# Designing a nanobody against a HicB-like antitoxin

The target, a HicB-like antitoxin domain-containing protein from Blautia obeum: MNYCIVMKYSAKGNCYIVTVPDLPGCMADERTPNEAFENVKNVIQEWIDTAKTAGREVPEPSFGQDNF

The starting nanobody: QVQLVESGGGPVEAGGSLRLSCAASGRISRGYIMAWFRQAPGKEREFLSVLDLSDDSTSIADSVKGRFTMSRDPAKITVYLQMNGLKPEDTAVYYCAAIRAFFLELAGEPALYRDWGQGTQVTVSS

Co-folded model of the target and the binder:
């Protein structure tokens, strides 16, 4: 399952923030880009597991990478 | 792996006040919400309040609105529950809990929280 991710640097937090557009509320932040990327993979799985517990549908990844 | 430690509970006279603390450590970040619940003997866990670590916004249950206030330490991840005007029916074990803020409308659902403290007892005498 390949979700598009968006990473940006937050000067205020001095950290990298990764969000997942197809999974609202799914995010990770870490001091380095590599840590943020690795953490978001775990957070995606947590999002999916929580959605199933809550009886929510898990969105499929968007076609086309949505970075237009 | 988030570690949560509650403190500040104990006996208190009706009408009195207490301030509970919950210190969070481990991999907790601005993508989390932290909540207070309580459980009286023989009852289900009751949602009291939630704080969103991303913007410090809070929500508080109607049953305790006006008496209970949630806040956090701006320098660290410690949340507080200020409890005023305590009544005997406030007697319960008070729990701090945390989860990633995936579905904010479900913040009142104890089954969705993955990290819990051990609880701190509050006993309000009449």
């Amino acid at each position: 399952m390949n979700y598009c991710i968006v990473m940006k640097y937050s000067a205020k937090g001095n950290c990298y923030i990764v969000t997942v557009p197809d999974l609202p509320g799914c995010m990770a932040d870490e001091r380095t880009p590599n840590e943020a990327f690795e953490n978001v993979k775990n957070v995606i799985q947590e999002w999916i597991d929580t959605a199933k517990t809550a009886g929510r549908e898990v969105p499929e990844p968007s076609f086309g990478q949505d970075n237009f | 792996q988030v570690q949560l430690v509650e403190s500040g509970g104990g006996p208190v006279e009706a009408g009195g006040s207490l301030r509970l603390s919950c210190a969070a450590s481990g991999r907790i970040s601005r993508g989390y919400i932290m909540a207070w619940f309580r459980q009286a003997p023989g009852k289900e866990r009751e949602f009291l309040s939630v704080l969103d670590l991303s913007d410090d916004s809070t929500s508080i249950a109607d049953s305790v609105k006006g008496r209970f206030t949630m806040s956090r330490d701006p320098a660290k991840i410690t949340v507080y529950l200020q409890m005023n005007g305590l009544k005997p029916e406030d007697t319960a074990v008070y729990y701090c809990a945390a989860i990633r803020a995936f579905f904010l409308e479900l913040a009142g659902e104890p089954a969705l929280y993955r990290d819990w403290g051990q609880g701190t007892q509050v006993t309000v005498s009449s």

The site on the target combines a helical face (V43, E46, W47, T50, A51, T53, A54), a strand running from M27 to E30, and loop residues P24 to C26 and R56. In the nanobody's CDR1, R27, S29 and R30 make polar contacts with target D29 and E30. In CDR3, F102, F103 and L112 lie against the helix, while R100 and E105 form salt bridges with target E46 and R56.

All structures and binding outcomes here are computed, not measured. Numbering is sequential along each chain, not by an antibody scheme. Each trial mutates the nanobody and is compared with the reference, the best design so far.

Trial 1. E105D is predicted to bind better. The shorter acid keeps the salt bridge to target R56, and binder L106 now rests against that arginine too. Aspartate may draw the loop closer. This becomes the reference.

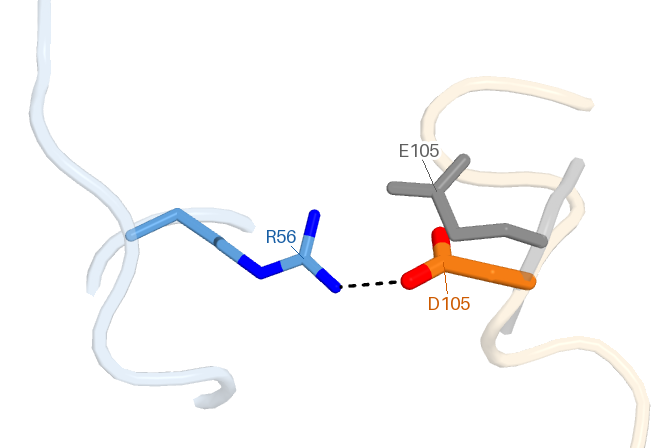
E105D beside target R56, with the old side chain gray, the new one orange and target residues blue. These views use one predicted model apiece and draw its polar contacts as dashes; some don't hold up in repeat predictions, and the text doesn't count them.

Trial 2. With F102R, F103D and D105N, predicted binding is sharply reduced, and no reliable complex emerges. Charges replace both rings that lay against target W47 and T50, and the partner of target R56 becomes neutral. Burying charge on a largely nonpolar surface is probably costly. The reference stands.

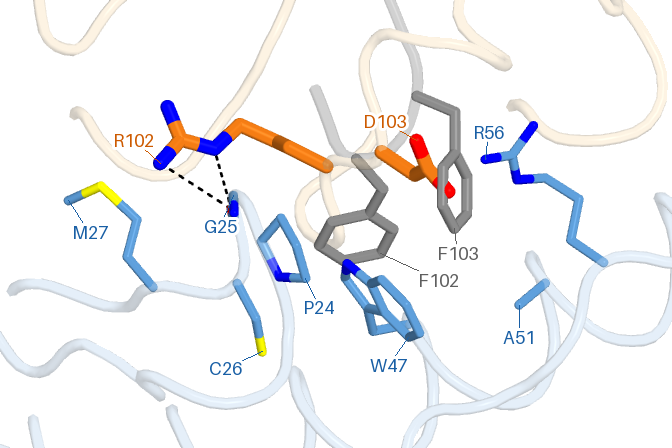
F102R and F103D near target C26, W47, A51 and R56.

Trial 3. R100Q and F102L are predicted to destabilize the complex greatly, leaving its geometry uncertain. Glutamine cannot form a salt bridge with target E46, and leucine lacks the flat ring that reached from target C26 to T50. Their effects cannot be separated, and neither is kept.

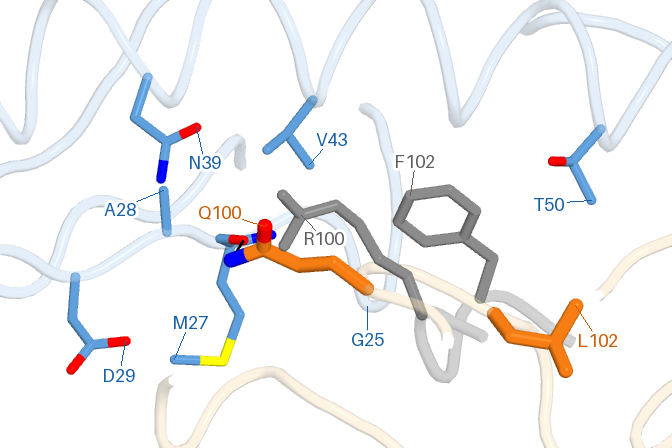
F102L and R100Q near target G25, V43 and T50.

Trial 4. For G31D, R100V and D105Y, the predicted effect is strongly negative, with no dependable placement of the nanobody. The mutations remove the charges paired with target E46 and R56 and put an acid near target D29, where repulsion is plausible. All are discarded.

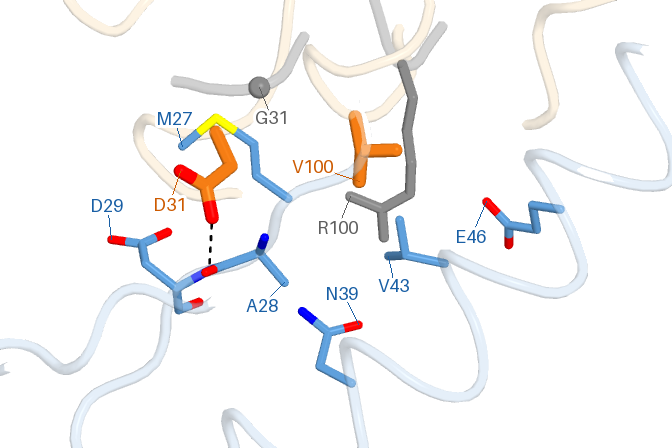
R100V and G31D near target M27, D29 and E46.

Trial 5. G31Y improves predicted binding. Glycine only grazed target M27, whereas tyrosine lies along M27, A28 and D29 and hydrogen-bonds to D29. The ring seems to cover strand surface that was going unused. Y31 enters the reference.

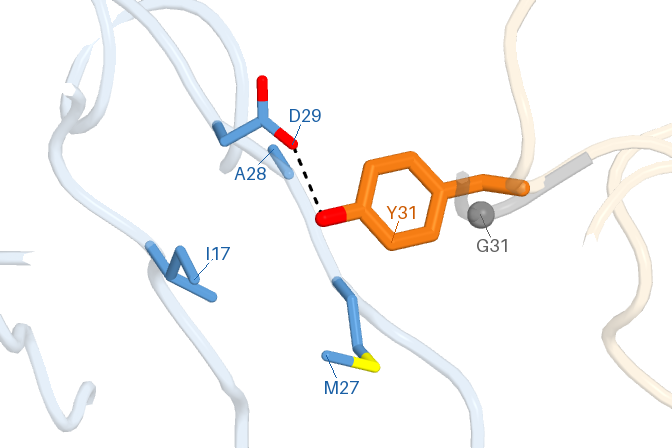
G31Y with target I17, M27, A28 and D29.

Trial 6. The combination S29N, F103A, A111K and L112I is predicted to bind better. Binder K111 settles against target T53, which alanine hardly reached, and L106 gains target A54. Yet A103 gives up the ring's packing on target W47, T50 and A51, I112 only brushes T53 and A54, and position 29 has no steady contact before or after. The contacts do not clearly explain the gain. All four are carried forward.

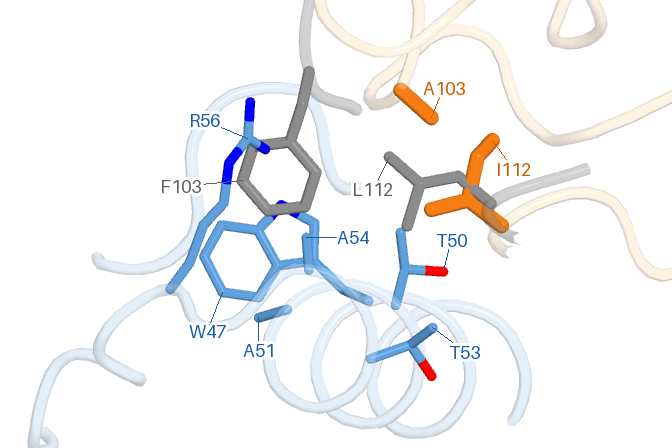
F103A and L112I with target W47, T50, T53 and A54.

Trial 7. R100Y, F102Y and R114G are predicted to bind far worse, and the model finds no convincing pose. Removing the arginines gives up salt bridges to target E46 and D49. The added hydroxyl at 102 may also fit poorly where phenylalanine sat between target G25 and W47. The reference is retained.

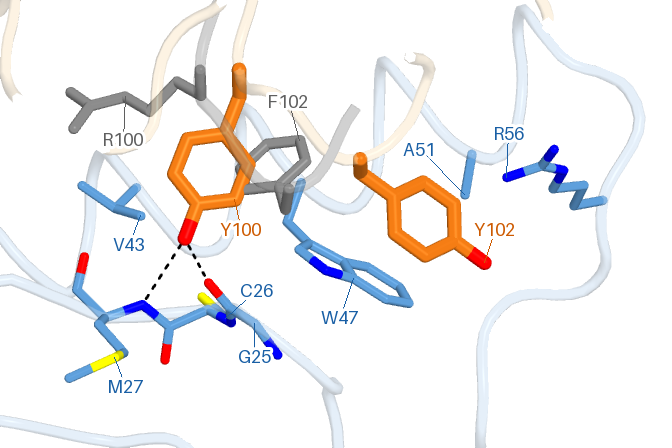
F102Y and R100Y near target G25, V43 and W47.

Trial 8. Predicted binding falls steeply with Y31I, D52N, A103F and D105E, and no trustworthy complex is found. Binder position 52 had no steady contact, and 103 regains its original ring. Likelier causes are the loss of Y31 from the target strand and the longer acid at target R56, since each undoes an earlier gain. The set is dropped.

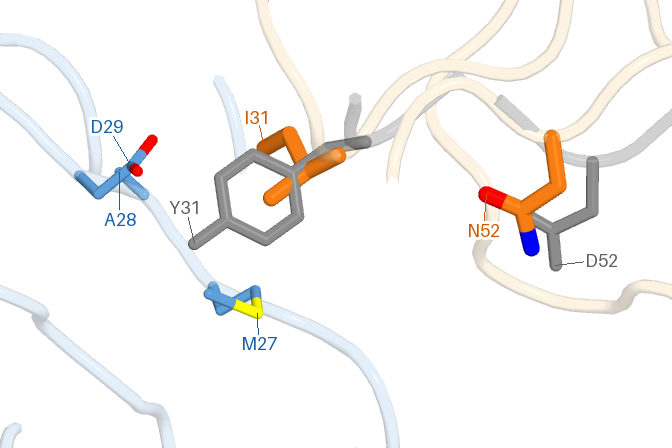
Y31I and D52N with target M27, A28 and D29.

Trial 9. Y31R, A103I, D105M and L106W have a large negative predicted effect. Binder R31 forms a salt bridge with target D29 but covers less of the strand, and M105 loses the bridge to target R56. W106 spreads over target W47, T50, A51 and R56, while I103 makes only glancing contact. Binder F102 loses target G25 and K111 loses T53, suggesting that the bulky tryptophan shifts the loop. Nothing is kept.

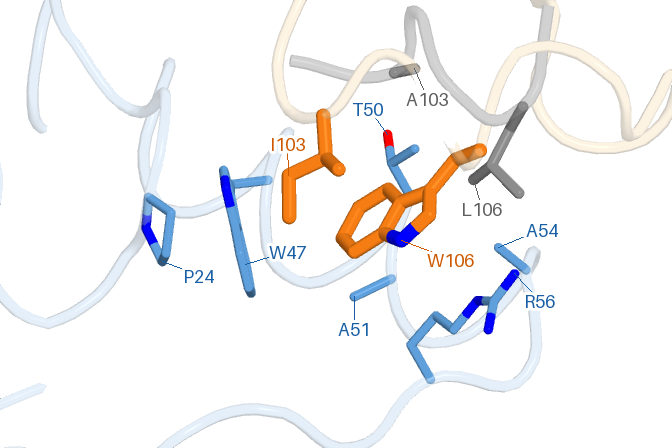
L106W and A103I with target P24, W47, T50 and R56.

Trial 10. A103G, D105S, L106S and K111E are predicted to bind much worse, with no well-defined pose. The serines remove both the charge and the nonpolar bulk that met target R56, and the charge beside target T53 is reversed. Too little may remain to hold CDR3 at this end of the helix. The reference stays.

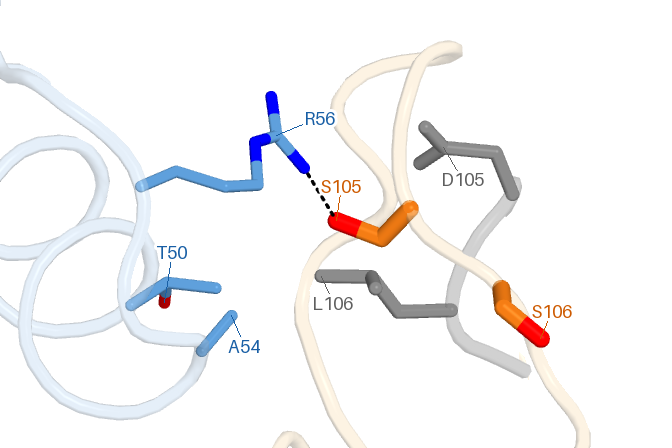
L106S and D105S near target T50, A54 and R56.

Trial 11. I99Q leaves predicted binding essentially unchanged. Glutamine hydrogen-bonds to target T50, which isoleucine scarcely touched, and binder R114 comes against target E46. A new hydrogen bond may merely repay the cost of displacing water. The reference keeps I99.

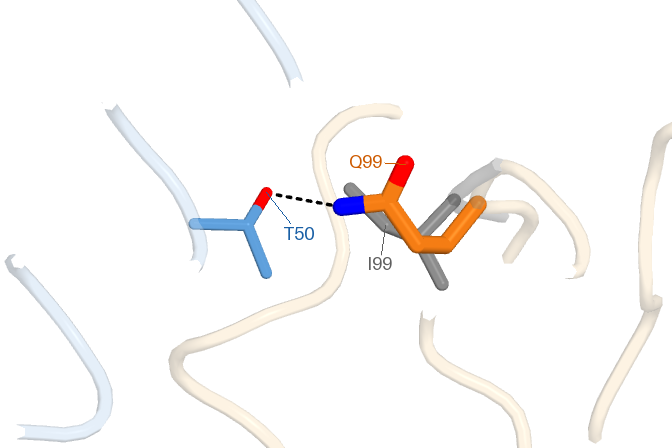
I99Q beside target T50.

Trial 12. With R27F, Y32H and L106E, predicted binding is greatly reduced, and the nanobody has no reliable placement. Binder R27 only skimmed target N39 and Y32 had no steady contact, so the clearest loss is leucine's packing on target A54 and R56. A change in the shape of CDR1 could also contribute. None is adopted.

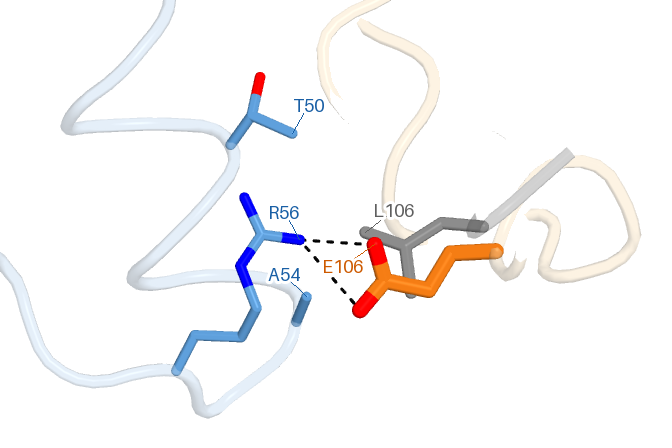
L106E near target T50, A54 and R56.

Trial 13. D52N, I99G and A103F are predicted to stabilize the complex. The restored ring again lies on target W47, T50 and A51, although binder L106 loses target A54. Neither N52 nor G99 steadily touches the target. The ring is the visible gain, but the other two may act through loop shape. All three join the reference, which also shows that D52N and A103F can be tolerated, despite trial 8.

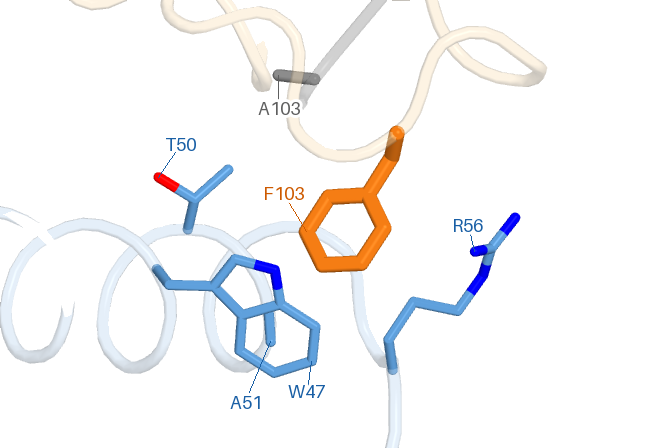
A103F with target W47, T50, A51 and R56.

Trial 14. L106E on its own is predicted to bind worse. Glutamate trades leucine's packing against target R56 for a salt bridge, and binder F103 also meets R56. With binder D105 already paired to that arginine, a second acid probably offers less than nonpolar cover does. L106 stays.

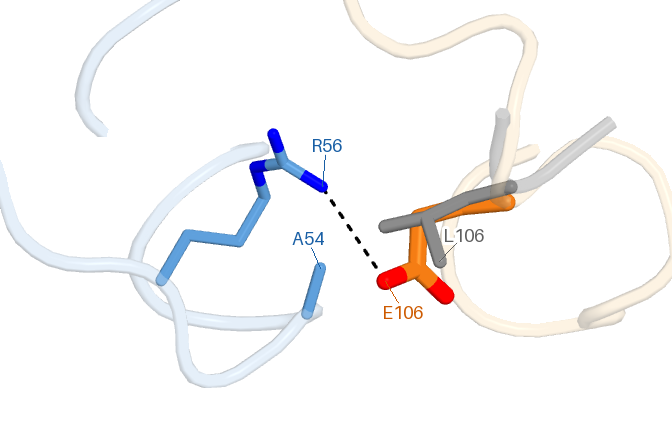
L106E with target A54 and R56.

Trial 15. The predicted effect of F103L is strongly negative. Phenylalanine covered target W47, T50 and A51, but leucine just grazes T50 and R56, and binder F102 loses T50 as well. Alanine was tolerated here in trial 6, so lost bulk is an incomplete explanation. The branched side chain may disturb how this version of the loop sits. F103 is retained.

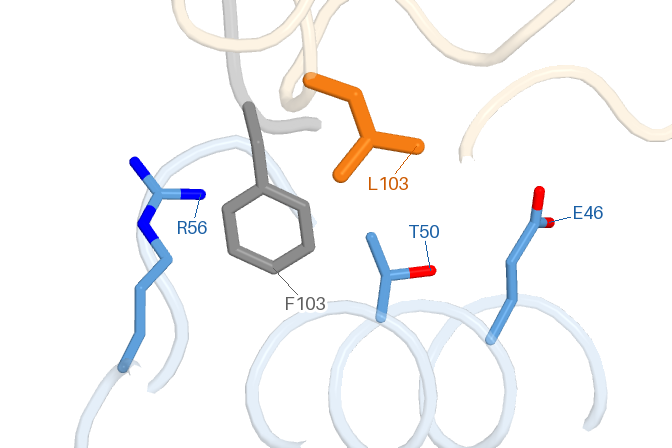
F103L with target E46, T50 and R56, the old binder laid onto the new pose.

Trial 16. Y31F with R100G is predicted to bind better. F31 loses the hydrogen bond to target D29 but extends its packing to I17. G100 gives up contact with target V43 and the salt bridge to E46. Meanwhile binder R27 gains a salt bridge and a backbone hydrogen bond with target D29, and binder N29 bonds to the backbone of target M27. CDR1 appears to seat more closely, and R100 proves dispensable in this setting. Both mutations are carried forward.

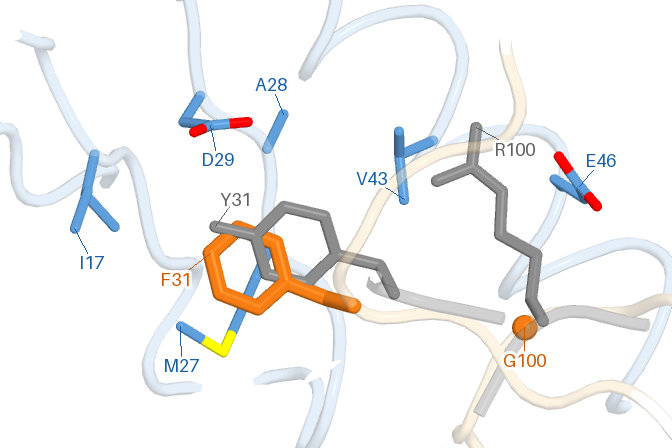
Y31F and R100G with target I17, M27, D29, V43 and E46.

Trial 17. Predicted binding is improved by F31Y, A101N and L104P. Tyrosine recovers the hydrogen bond to target D29 and gives up I17, while binder R27 loses its salt bridge to D29. N101 only brushes target G25, and position 104 still has no steady contact. Proline may stiffen CDR3 in a useful shape, but no single mutation can be credited. This is the new reference.

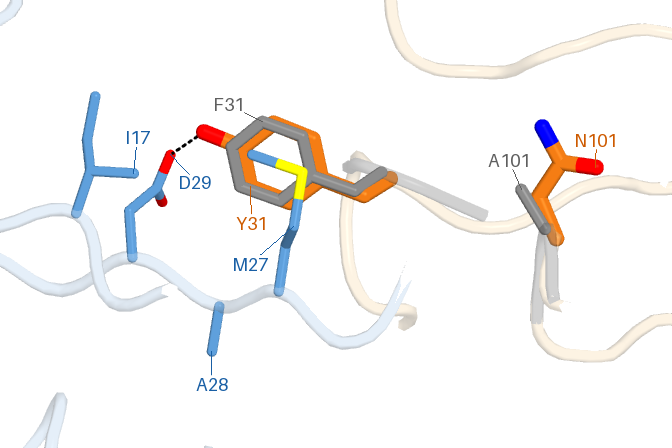
F31Y and A101N with target I17, M27, A28 and D29.

Trial 18. F102Y, F103N and I112P are predicted to destabilize the complex severely, and no credible pose remains. All three original side chains lay against target T50, and both rings also against W47. Added polarity and a proline constraint probably disrupt this nonpolar cluster. The reference holds.

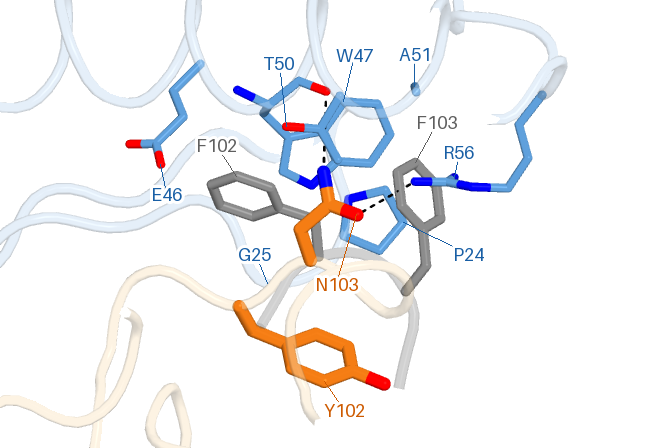
F102Y and F103N near target G25, W47, T50 and R56.

Trial 19. Y31F, Y32D, F102M and L106I are predicted to bind far worse, with no settled pose. Binder Y32 had been packing against and hydrogen-bonding to target E46, which aspartate would likely repel. Methionine removes the ring at 102, and isoleucine reshapes the contact with target R56. Y31F was tolerated earlier, so it is a less likely cause. The set is rejected.

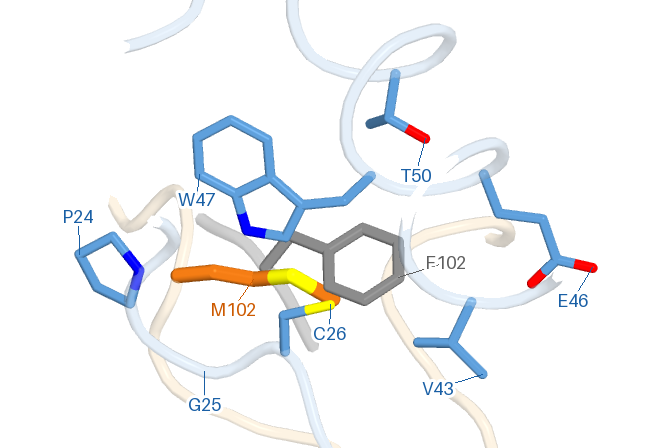
F102M near target G25, V43, E46, W47 and T50.

The best design is that of trial 17, predicted to bind far better than the start: QVQLVESGGGPVEAGGSLRLSCAASGRINRYYIMAWFRQAPGKEREFLSVLNLSDDSTSIADSVKGRFTMSRDPAKITVYLQMNGLKPEDTAVYYCAAGGNFFPDLAGEPKIYRDWGQGTQVTVSS

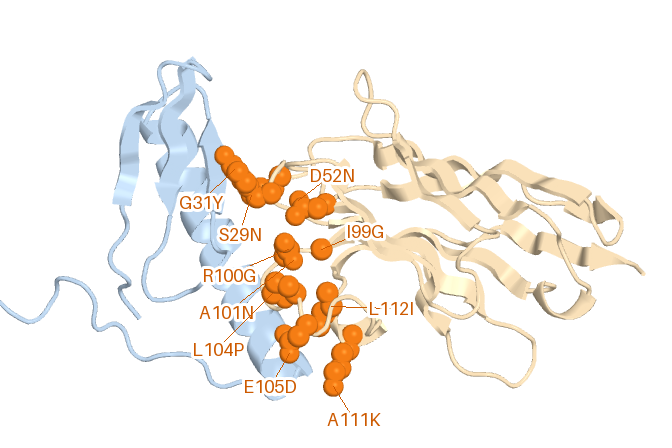
The whole final complex, with the target pale blue, the binder pale orange and side chains that differ from the start as orange spheres.

The predictions favor two phenylalanines in CDR3 against the target's helix. Binder F102 spans target G25, V43, E46, W47 and T50, and every design replacing it scores far worse, though always with other mutations present. F103 covers target W47, T50, A51 and R56, where leucine is a poor substitute. Target R56 is best served by a short acid at binder position 105 and nonpolar leucine at 106. Binder K111 and I112 extend the packing to target T50, T53 and A54.

On the target strand, the predictions favor an aromatic ring at binder position 31, either tyrosine or phenylalanine. Around it, binder R27 and R30 pair with target E30 and D29, and binder N29 bonds to the backbone of target M27. Binder Y32 and R114 engage target E46, and glycine is acceptable at 99 and 100.

The predictions argue against polar replacements for the CDR3 rings, a second acid beside target R56, and probably acids facing target D29 or E46. An added salt bridge or hydrogen bond is not by itself a predicted gain, especially when it costs close packing.